Nanobody replacements against a Desulfovibrio HNH endonuclease

A tryptophan, with its broad double ring, sits on a strand among acidic and basic neighbours in the site considered here. The target is an HNH endonuclease from Desulfovibrio, possibly just one domain of it, and the binder is a 118-residue nanobody. All structures and effects on binding are computed rather than measured, and may be mistaken.

Target sequence: MTIDDLTIGMEINNDTLCEIFGCSSQGGMRRSKRTNTLVLVSNRVVSTYSDDWDGDTLLYTGMGQKGDQSLTFAQNKTLAESNSNGVTVHLFEVHQRKVYTYCGVVKLVKEPYPSVQEDATGEKRKVYIFPVRPIAS

Starting nanobody: ELQLVESGGGLVQAGGSLTVSCAASGFTVRYGDMGWSRQAPGKERELVAYIIFAGIAYYEDTVKGRFTISRDNAKNTLYLQMNSLKPEDTAMYYCARISLRPGGKDYWGQGTQVTVSG

This is the structural model for those sequences.
């Protein structure tokens, strides 16, 4: 199975996702140079979700579980520059344990912006919000 | 300015069927989590069904197999088809744009009354 075989609503497991994209099995932002992609995982099963839909736009929280996040760090930089770096961004949502639902290709539609959120221990820190929109059709 | 307007409620006999609809404006029903909640007199509001961006539907256990949520993206409209209705389904039914994150803001319509007699 390749990326071209994916259709919106298709449900796959983590191993299949990693095989298709050539990416890590961990984390919410998964870069692959093999497929020149970035996979975003929006997990709705855990209690500390920070991602949410605002109209047709998913407000995706950047990577970094503790302390202030940075736009120049790792996959945050990849996503922040995704309109000019040639990397295709794909979205999956998790609504049931171990089930990754394909949501298609997304594009960054506004500049990332800072926000304050608590980490798992209740400590406030700066995060970055990445507004991404699915490409319809 | 998001608006959700429910319609199609009414009185129905136990065992009967009813479809309620929700016309949305100010956003597109395809995106985000859209759903139906209900509130009976003296009870807390409960989520009975929702549909995610990818089109997968989720149901509260007490309505599984009887209720079907769907959306018509061209009409920007959300539906709840209710079959095999029981008196305990009597409630005000609200269309909702749902935030699943803690502290997130949900948006609700004014509701449409469904009354199941018998």
């Amino acid at each position: 199975m390749t990326i071209d075989d994916l259709t919106i609503g298709m449900e796959i497991n983590n191993d299949t996702l990693c095989e298709i994209f050539g990416c890590s099995s961990q984390g919410g932002m998964r870069r692959s140079k093999r497929t020149n992609t970035l996979v975003l995982v929006s997990n709705r099963v855990v209690s500390t979700y920070s991602d949410d839909w605002d109209g047709d736009t998913l407000l995706y929280t950047g990577m970094g579980q503790k302390g202030d996040q940075s736009l120049t760090f790792a996959q945050n930089k990849t996503l922040a520059e995704s309109n000019s770096n040639g990397v295709t961004v794909h979205l999956f949502e998790v609504h049931q344990r171990k089930v990754y639902t394909y949501c298609g290709v997304v594009k960054l539609v506004k500049e990332p912006y800072p926000s304050v959120q608590e980490d798992a221990t209740g400590e406030k820190r700066k995060v970055y919000i990445f507004p991404v929109r699915p490409i319809a059709s | 300015e998001l608006q959700l307007v429910e319609s199609g409620g009414g009185l129905v006999q136990a065992g009967g069927s009813l479809t309620v609809s929700c016309a949305a404006s100010g956003f597109t029903v395809r995106y985000g989590d859209m759903g139906w909640s209900r509130q009976a007199p003296g009870k807390e509001r409960e989520l009975v069904a929702y549909i995610i961006f990818a089109g997968i539907a989720y149901y509260e256990d007490t309505v599984k197999g009887r209720f079907t949520i769907s959306r018509d993206n061209a009409k920007n409209t959300l539906y709840l088809q209710m079959n095999s209705l029981k008196p305990e389904d009597t409630a005000m039914y609200y269309c909702a744009r749902i935030s699943l994150r803690p502290g997130g803001k949900d948006y609700w319509g004014q509701g449409t009354q469904v009354t199941v007699s018998g």

Residues are numbered sequentially along each chain, not by an antibody scheme. Every replacement is in the binder, whose three binding loops are CDR1, CDR2 and CDR3. Each candidate is built on, and compared with, the current lead, initially the starting nanobody.

1. Problem: In CDR1, Y31F+G32S removes a tyrosine's hydroxyl and gives the adjacent glycine a small polar side chain. What is the effect? Solution: By the model, this candidate is less likely to bind. Neither it nor the starting nanobody can be placed reliably on the target, so contacts cannot explain the difference.

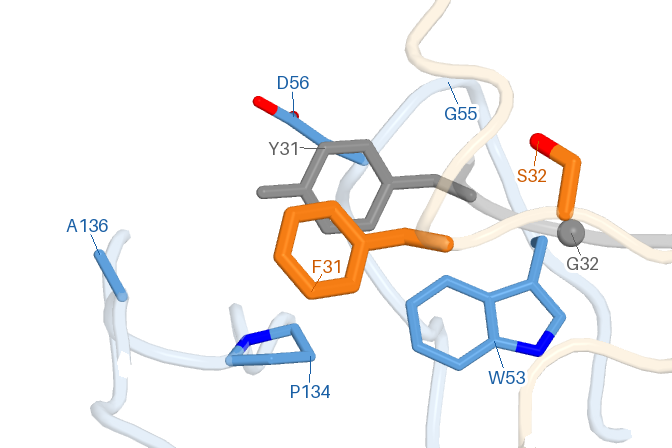
Y31F+G32S is shown with old side chains in gray, new ones in orange and target residues, including Trp53, Gly55 and Asp56, in blue. Dashes in these pictures mark polar contacts in a single prediction; the description keeps to bonds found in a majority of the models.

2. Problem: F53W enlarges an aromatic side chain in CDR2. How does the candidate compare? Solution: It is predicted to be less likely to bind. Tryptophan may be too bulky for this position, although without a dependable pose that is only a guess.

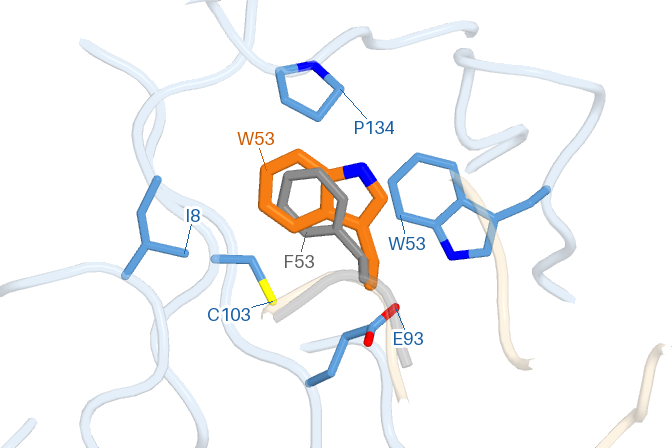
F53W is shown with target Ile8, Trp53, Glu93, Cys103 and Pro134.

3. Problem: Y31D+P102I puts an acid in CDR1 and exchanges a CDR3 proline for isoleucine. What follows? Solution: Binding becomes less likely in the model. An aromatic ring and a backbone constraint disappear together, and with the pose still uncertain, neither can be singled out.

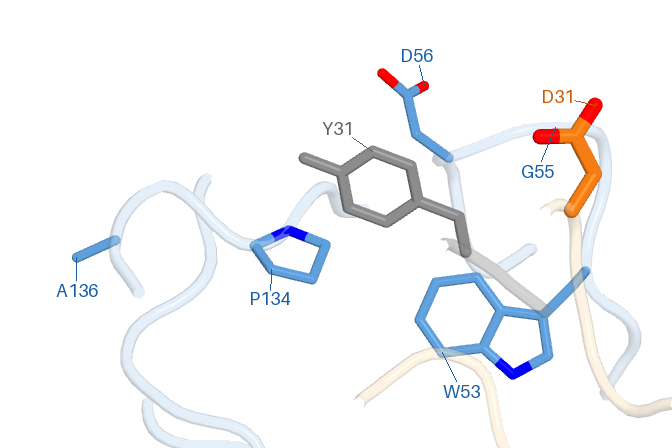
Y31D is shown with target residues including Trp53, Gly55 and Asp56.

4. Problem: Y58S keeps a hydroxyl in CDR2 but removes the ring that carries it. Does this matter? Solution: Yes, the model finds the candidate less likely to bind. This suggests that the ring's size or reach is useful, though neither design offers a trustworthy view of its contacts.

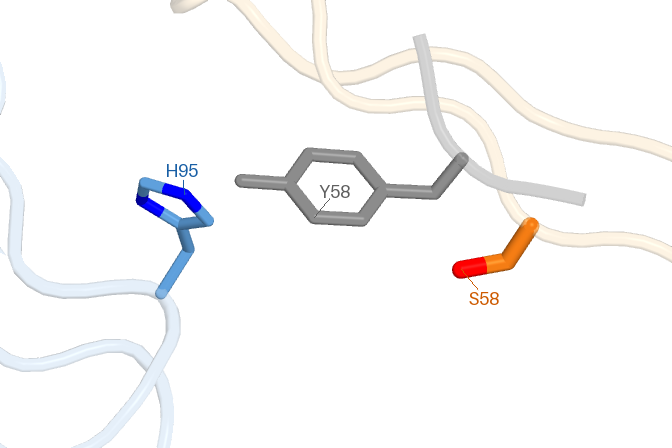
Y58S is shown with target His95.

5. Problem: G32A+I98R adds a methyl group in CDR1 and a positive charge in CDR3. How does the pair fare? Solution: The computed chance of binding falls. Either crowding at binder position 32 or the loss of a hydrophobic residue at 98 could be responsible, but there is no settled pose to check.

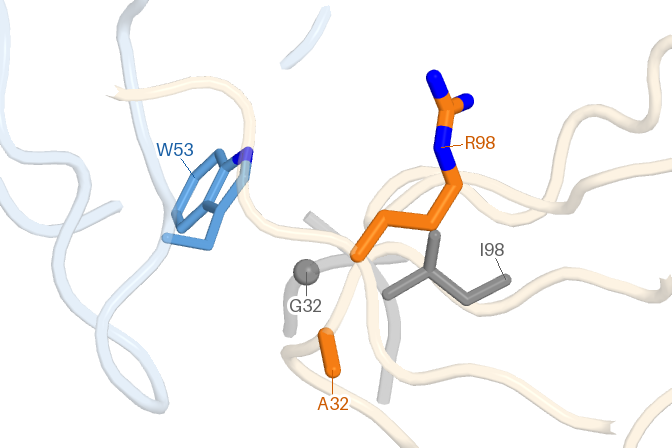
G32A+I98R is shown with target Trp53.

6. Problem: R97A trims a long, basic side chain at the base of CDR3 to a methyl group. What happens? Solution: The candidate is less likely to bind, by the model. Arginine's charge or hydrogen bonding may contribute something that alanine cannot, but the placement is too uncertain to identify a partner.

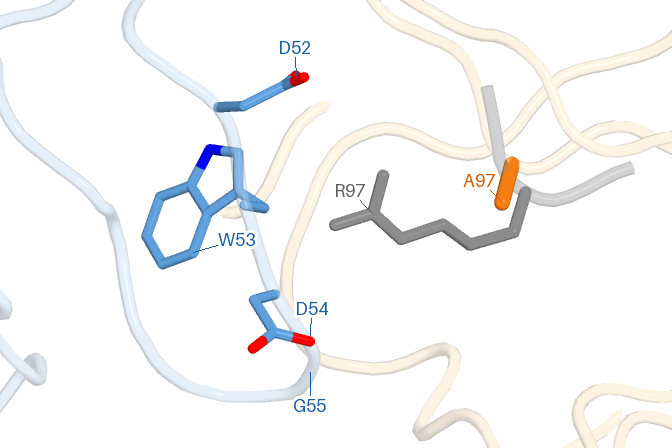
R97A is shown with target Asp52, Trp53, Asp54 and Gly55.

7. Problem: G32S+L100F combines a serine in CDR1 with an aromatic ring in CDR3. Which way does the prediction move? Solution: The candidate comes out as less likely to bind. No reliable contacts account for this, and the result belongs to the pair rather than to either replacement alone. The starting nanobody remains the current lead.

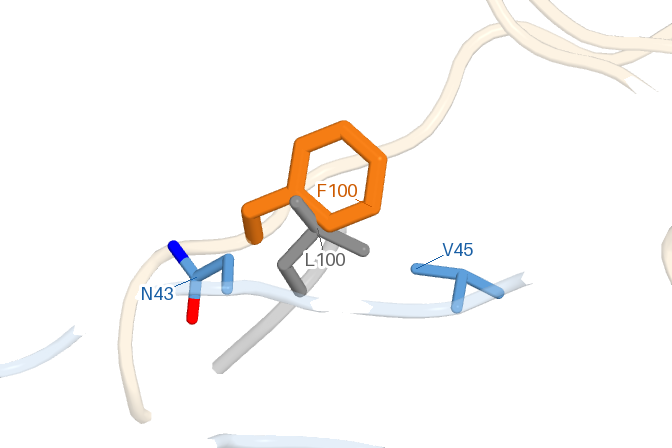
L100F is shown with target Asn43 and Val45, with the old binder laid onto the new pose.

8. Problem: D33Y+R101K turns a CDR1 acid into tyrosine and exchanges one basic residue for another in CDR3. What is the result? Solution: By the model, this candidate is far more likely to bind. A well-defined pose emerges, in which binder Tyr33 hydrogen-bonds to target Arg44, Trp53 and Glu93 and rests against these residues and His95. Binder Lys101 lies against target Ser50 and Asp52. Tyrosine plausibly suits this mixture of rings and polar groups, whereas aspartate might be repelled by target Glu93. Both replacements share the credit and are carried forward in the current lead.

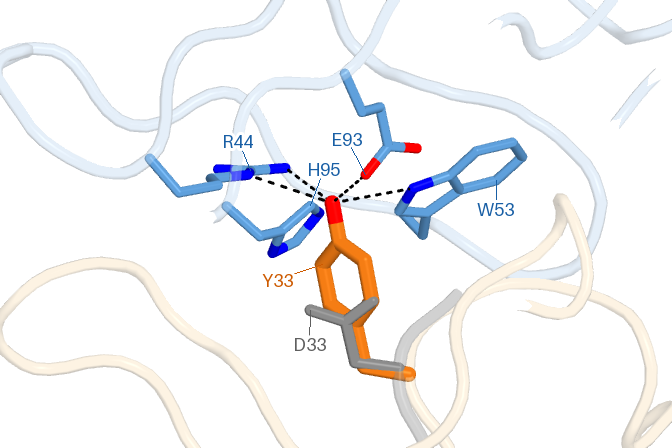
D33Y is shown with target Arg44, Trp53, Glu93 and His95.

9. Problem: Y33N puts a small, neutral amide at the same CDR1 position. How does it compare with tyrosine? Solution: Binding is predicted to be far less likely. The defined pose is lost, and with it the evidence for contacts with target Arg44, Trp53, Glu93 and His95. This single replacement isolates the importance of binder Tyr33. Asparagine can also form hydrogen bonds, so tyrosine's reach and flat surface probably matter.

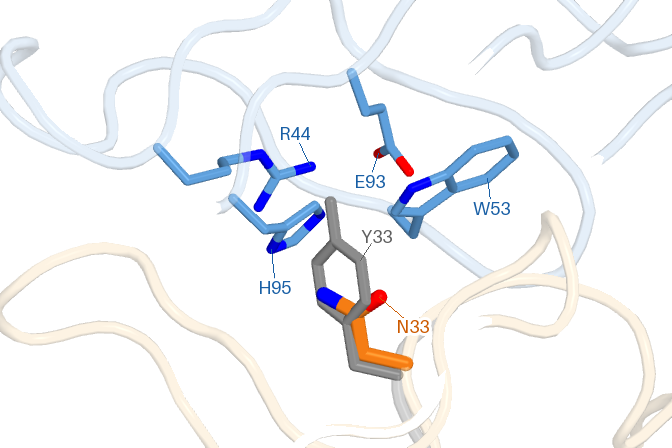
Y33N is shown with target Arg44, Trp53, Glu93 and His95.

10. Problem: V29I+R30F makes the early part of CDR1 more hydrophobic. What does this do? Solution: It leaves the nanobody less likely to bind, according to the model. Neither position keeps a consistent contact with the target before or after, so the interface offers no direct explanation. An altered loop shape is one possibility.

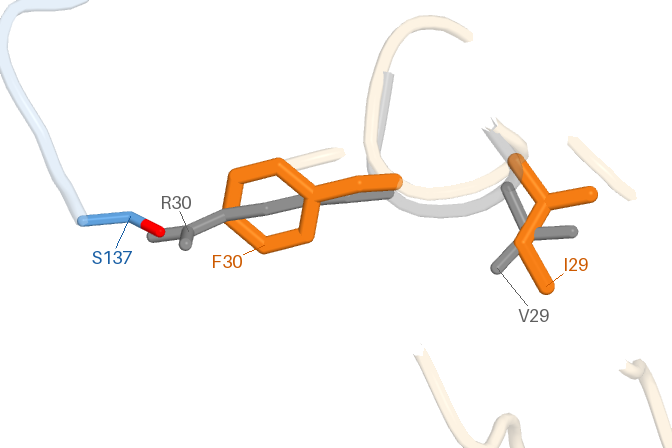
V29I+R30F is shown with target Ser137.

11. Problem: R97L+K101H replaces two basic CDR3 residues with leucine and histidine. How does the candidate fare? Solution: The model makes it much less likely to bind. Binder Arg97 hydrogen-bonds to the backbone of target Trp53, whereas Leu97 finds no lasting partner. Binder His101 still meets target Ser50 but loses lysine's contact with target Asp52. Long, positive side chains probably suit this acidic stretch, though the cost cannot be divided between the replacements.

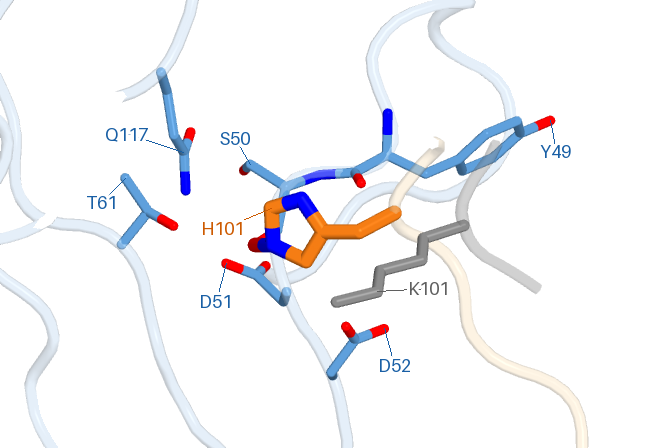
K101H is shown with target residues including Tyr49, Ser50, Asp51 and Asp52.

12. Problem: Y33E+R97H places glutamate in CDR1 and histidine at the base of CDR3. What is the outcome? Solution: The predicted likelihood of binding drops sharply. Binder Glu33 forms a salt bridge with target Arg44 and still touches His95, but gives up the target's Trp53 and brings its negative charge close to the target's Glu93. Binder His97 only grazes target Trp53, without arginine's backbone hydrogen bond. Elsewhere, binder Tyr50 loses its hydrogen bond and packing with target His95. The salt bridge apparently cannot offset these combined costs.

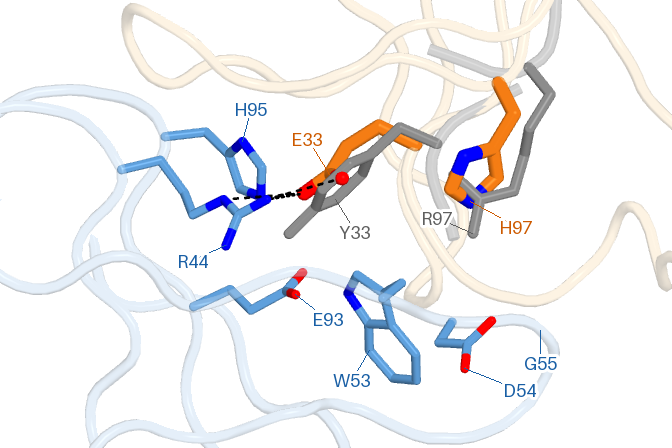
Y33E+R97H is shown with target residues including Arg44, Trp53, Glu93 and His95.

13. Problem: G32I+A54T introduces branched side chains at small residues in CDR1 and CDR2. What follows? Solution: This candidate is far less likely to bind, by the model. In the current lead, binder Gly32 brushes target Trp53 and Gly55, while binder Ala54 lightly meets target Ile8, Gly9 and the stretch from Thr101 to Cys103. After the replacements, no reliable pose remains. One or both positions may lack room for a branched side chain.

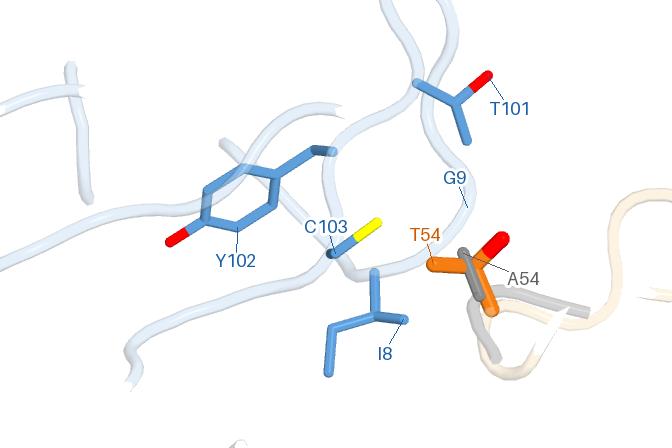
A54T is shown with target Ile8, Gly9, Thr101, Tyr102 and Cys103, with the candidate laid onto the earlier design's pose.

14. Problem: L100F alone exchanges leucine for phenylalanine in CDR3. How does it compare with the current lead? Solution: The model rates it more likely to bind. Binder Leu100 only skims target Arg44 and His95, whereas Phe100 packs against that arginine, whose flat charged group may favor an aromatic neighbour. Binder Ile52 also gains contact with target Glu93 and Thr101. Candidate 7 includes the same replacement, but alongside G32S and without D33Y+R101K, so context appears to matter. L100F is carried forward.

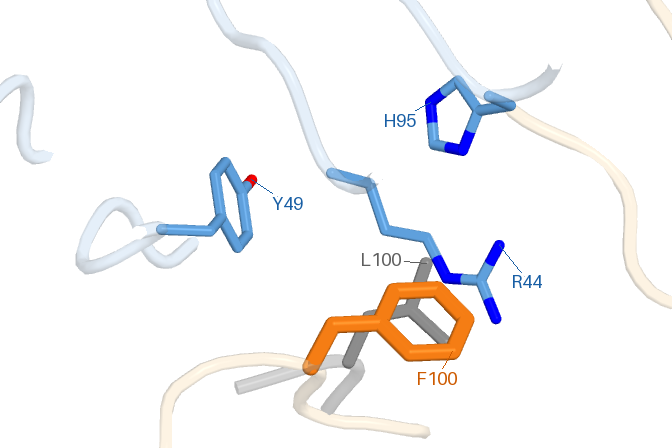
L100F is shown with target Arg44, Tyr49 and His95.

15. Problem: Y58L+F100E replaces aromatic residues in CDR2 and CDR3 with leucine and glutamate. What is the effect? Solution: Binding becomes much less likely in the model. Beforehand, binder Tyr58 lies against target His95 and Gln96 and hydrogen-bonds to target Thr101, while binder Phe100 rests on target Arg44. Afterwards, the nanobody has no dependable placement. Glutamate could in principle pair with that arginine, but nearby target acids may oppose it. The loss of either ring could also explain the result.

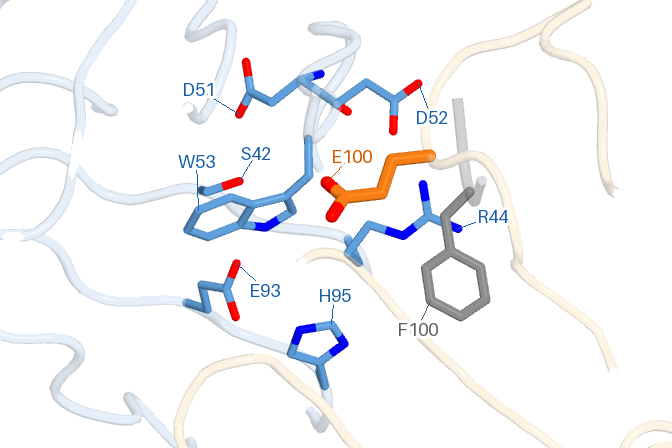
F100E is shown with target residues including Arg44, Asp51, Asp52 and Glu93.

16. Problem: D106T exchanges an acid near the end of CDR3 for neutral threonine. What happens? Solution: The candidate is more likely to bind, by the model. Neither residue makes a stable contact with the target, so contacts do not explain the gain. Removing a negative charge might ease the approach to an acidic site or change how the loop sits. D106T is kept.

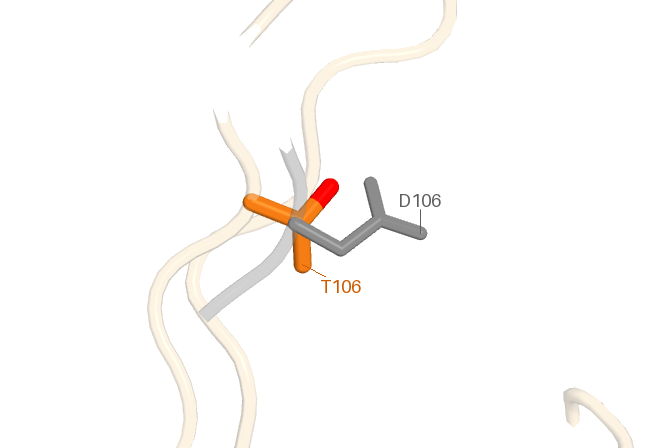
D106T is shown, with no target residue close enough to be drawn.

Candidate 16 is the best design overall. It carries D33Y+L100F+R101K+D106T and is predicted to be far more likely to bind than the starting nanobody.

Final sequence: ELQLVESGGGLVQAGGSLTVSCAASGFTVRYGYMGWSRQAPGKERELVAYIIFAGIAYYEDTVKGRFTISRDNAKNTLYLQMNSLKPEDTAMYYCARISFKPGGKTYWGQGTQVTVSG

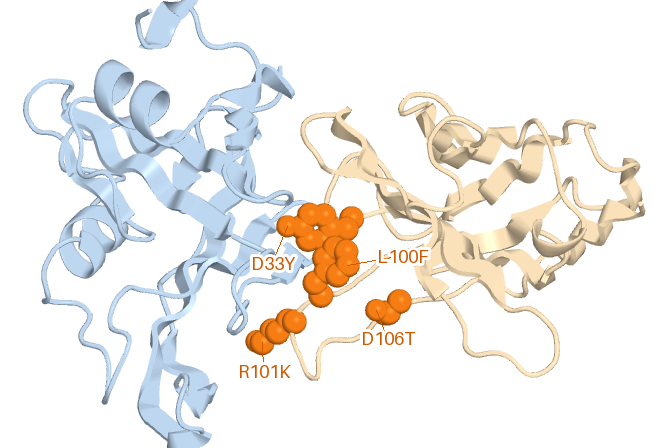
The whole final complex is shown with the target in pale blue, the binder in pale orange and the side chains that differ from the start as orange spheres.

The predictions favor a binder that meets the target's Trp53, Glu93 and His95 with aromatic rings and hydrogen bonds. The clearest preference is for tyrosine at binder position 33, which in the final complex lies against all three and hydrogen-bonds to the first two. Around it, binder Tyr50, Ile52 and Tyr58 gather on target His95, while binder Tyr31 and Phe53 contact target Trp53. Serine at binder position 58 and tryptophan at 53 are each disfavored in the starting background.

In CDR3, the predictions favor Arg97 to reach the backbone of target Trp53, Phe100 to cover target Arg44 and Tyr49, and Lys101 to lie along target Ser50 and Asp52, although lysine's own contribution is never isolated. Binder Ser99 adds a hydrogen bond to target Asp52, and away from the contacts, threonine is preferred to aspartate at binder position 106.

The predictions argue against short polar or acidic residues at binder position 33, against removing Arg97, and against stripping rings from the interface. Small residues also look safest at binder positions 32 and 54, though that evidence comes only from paired replacements.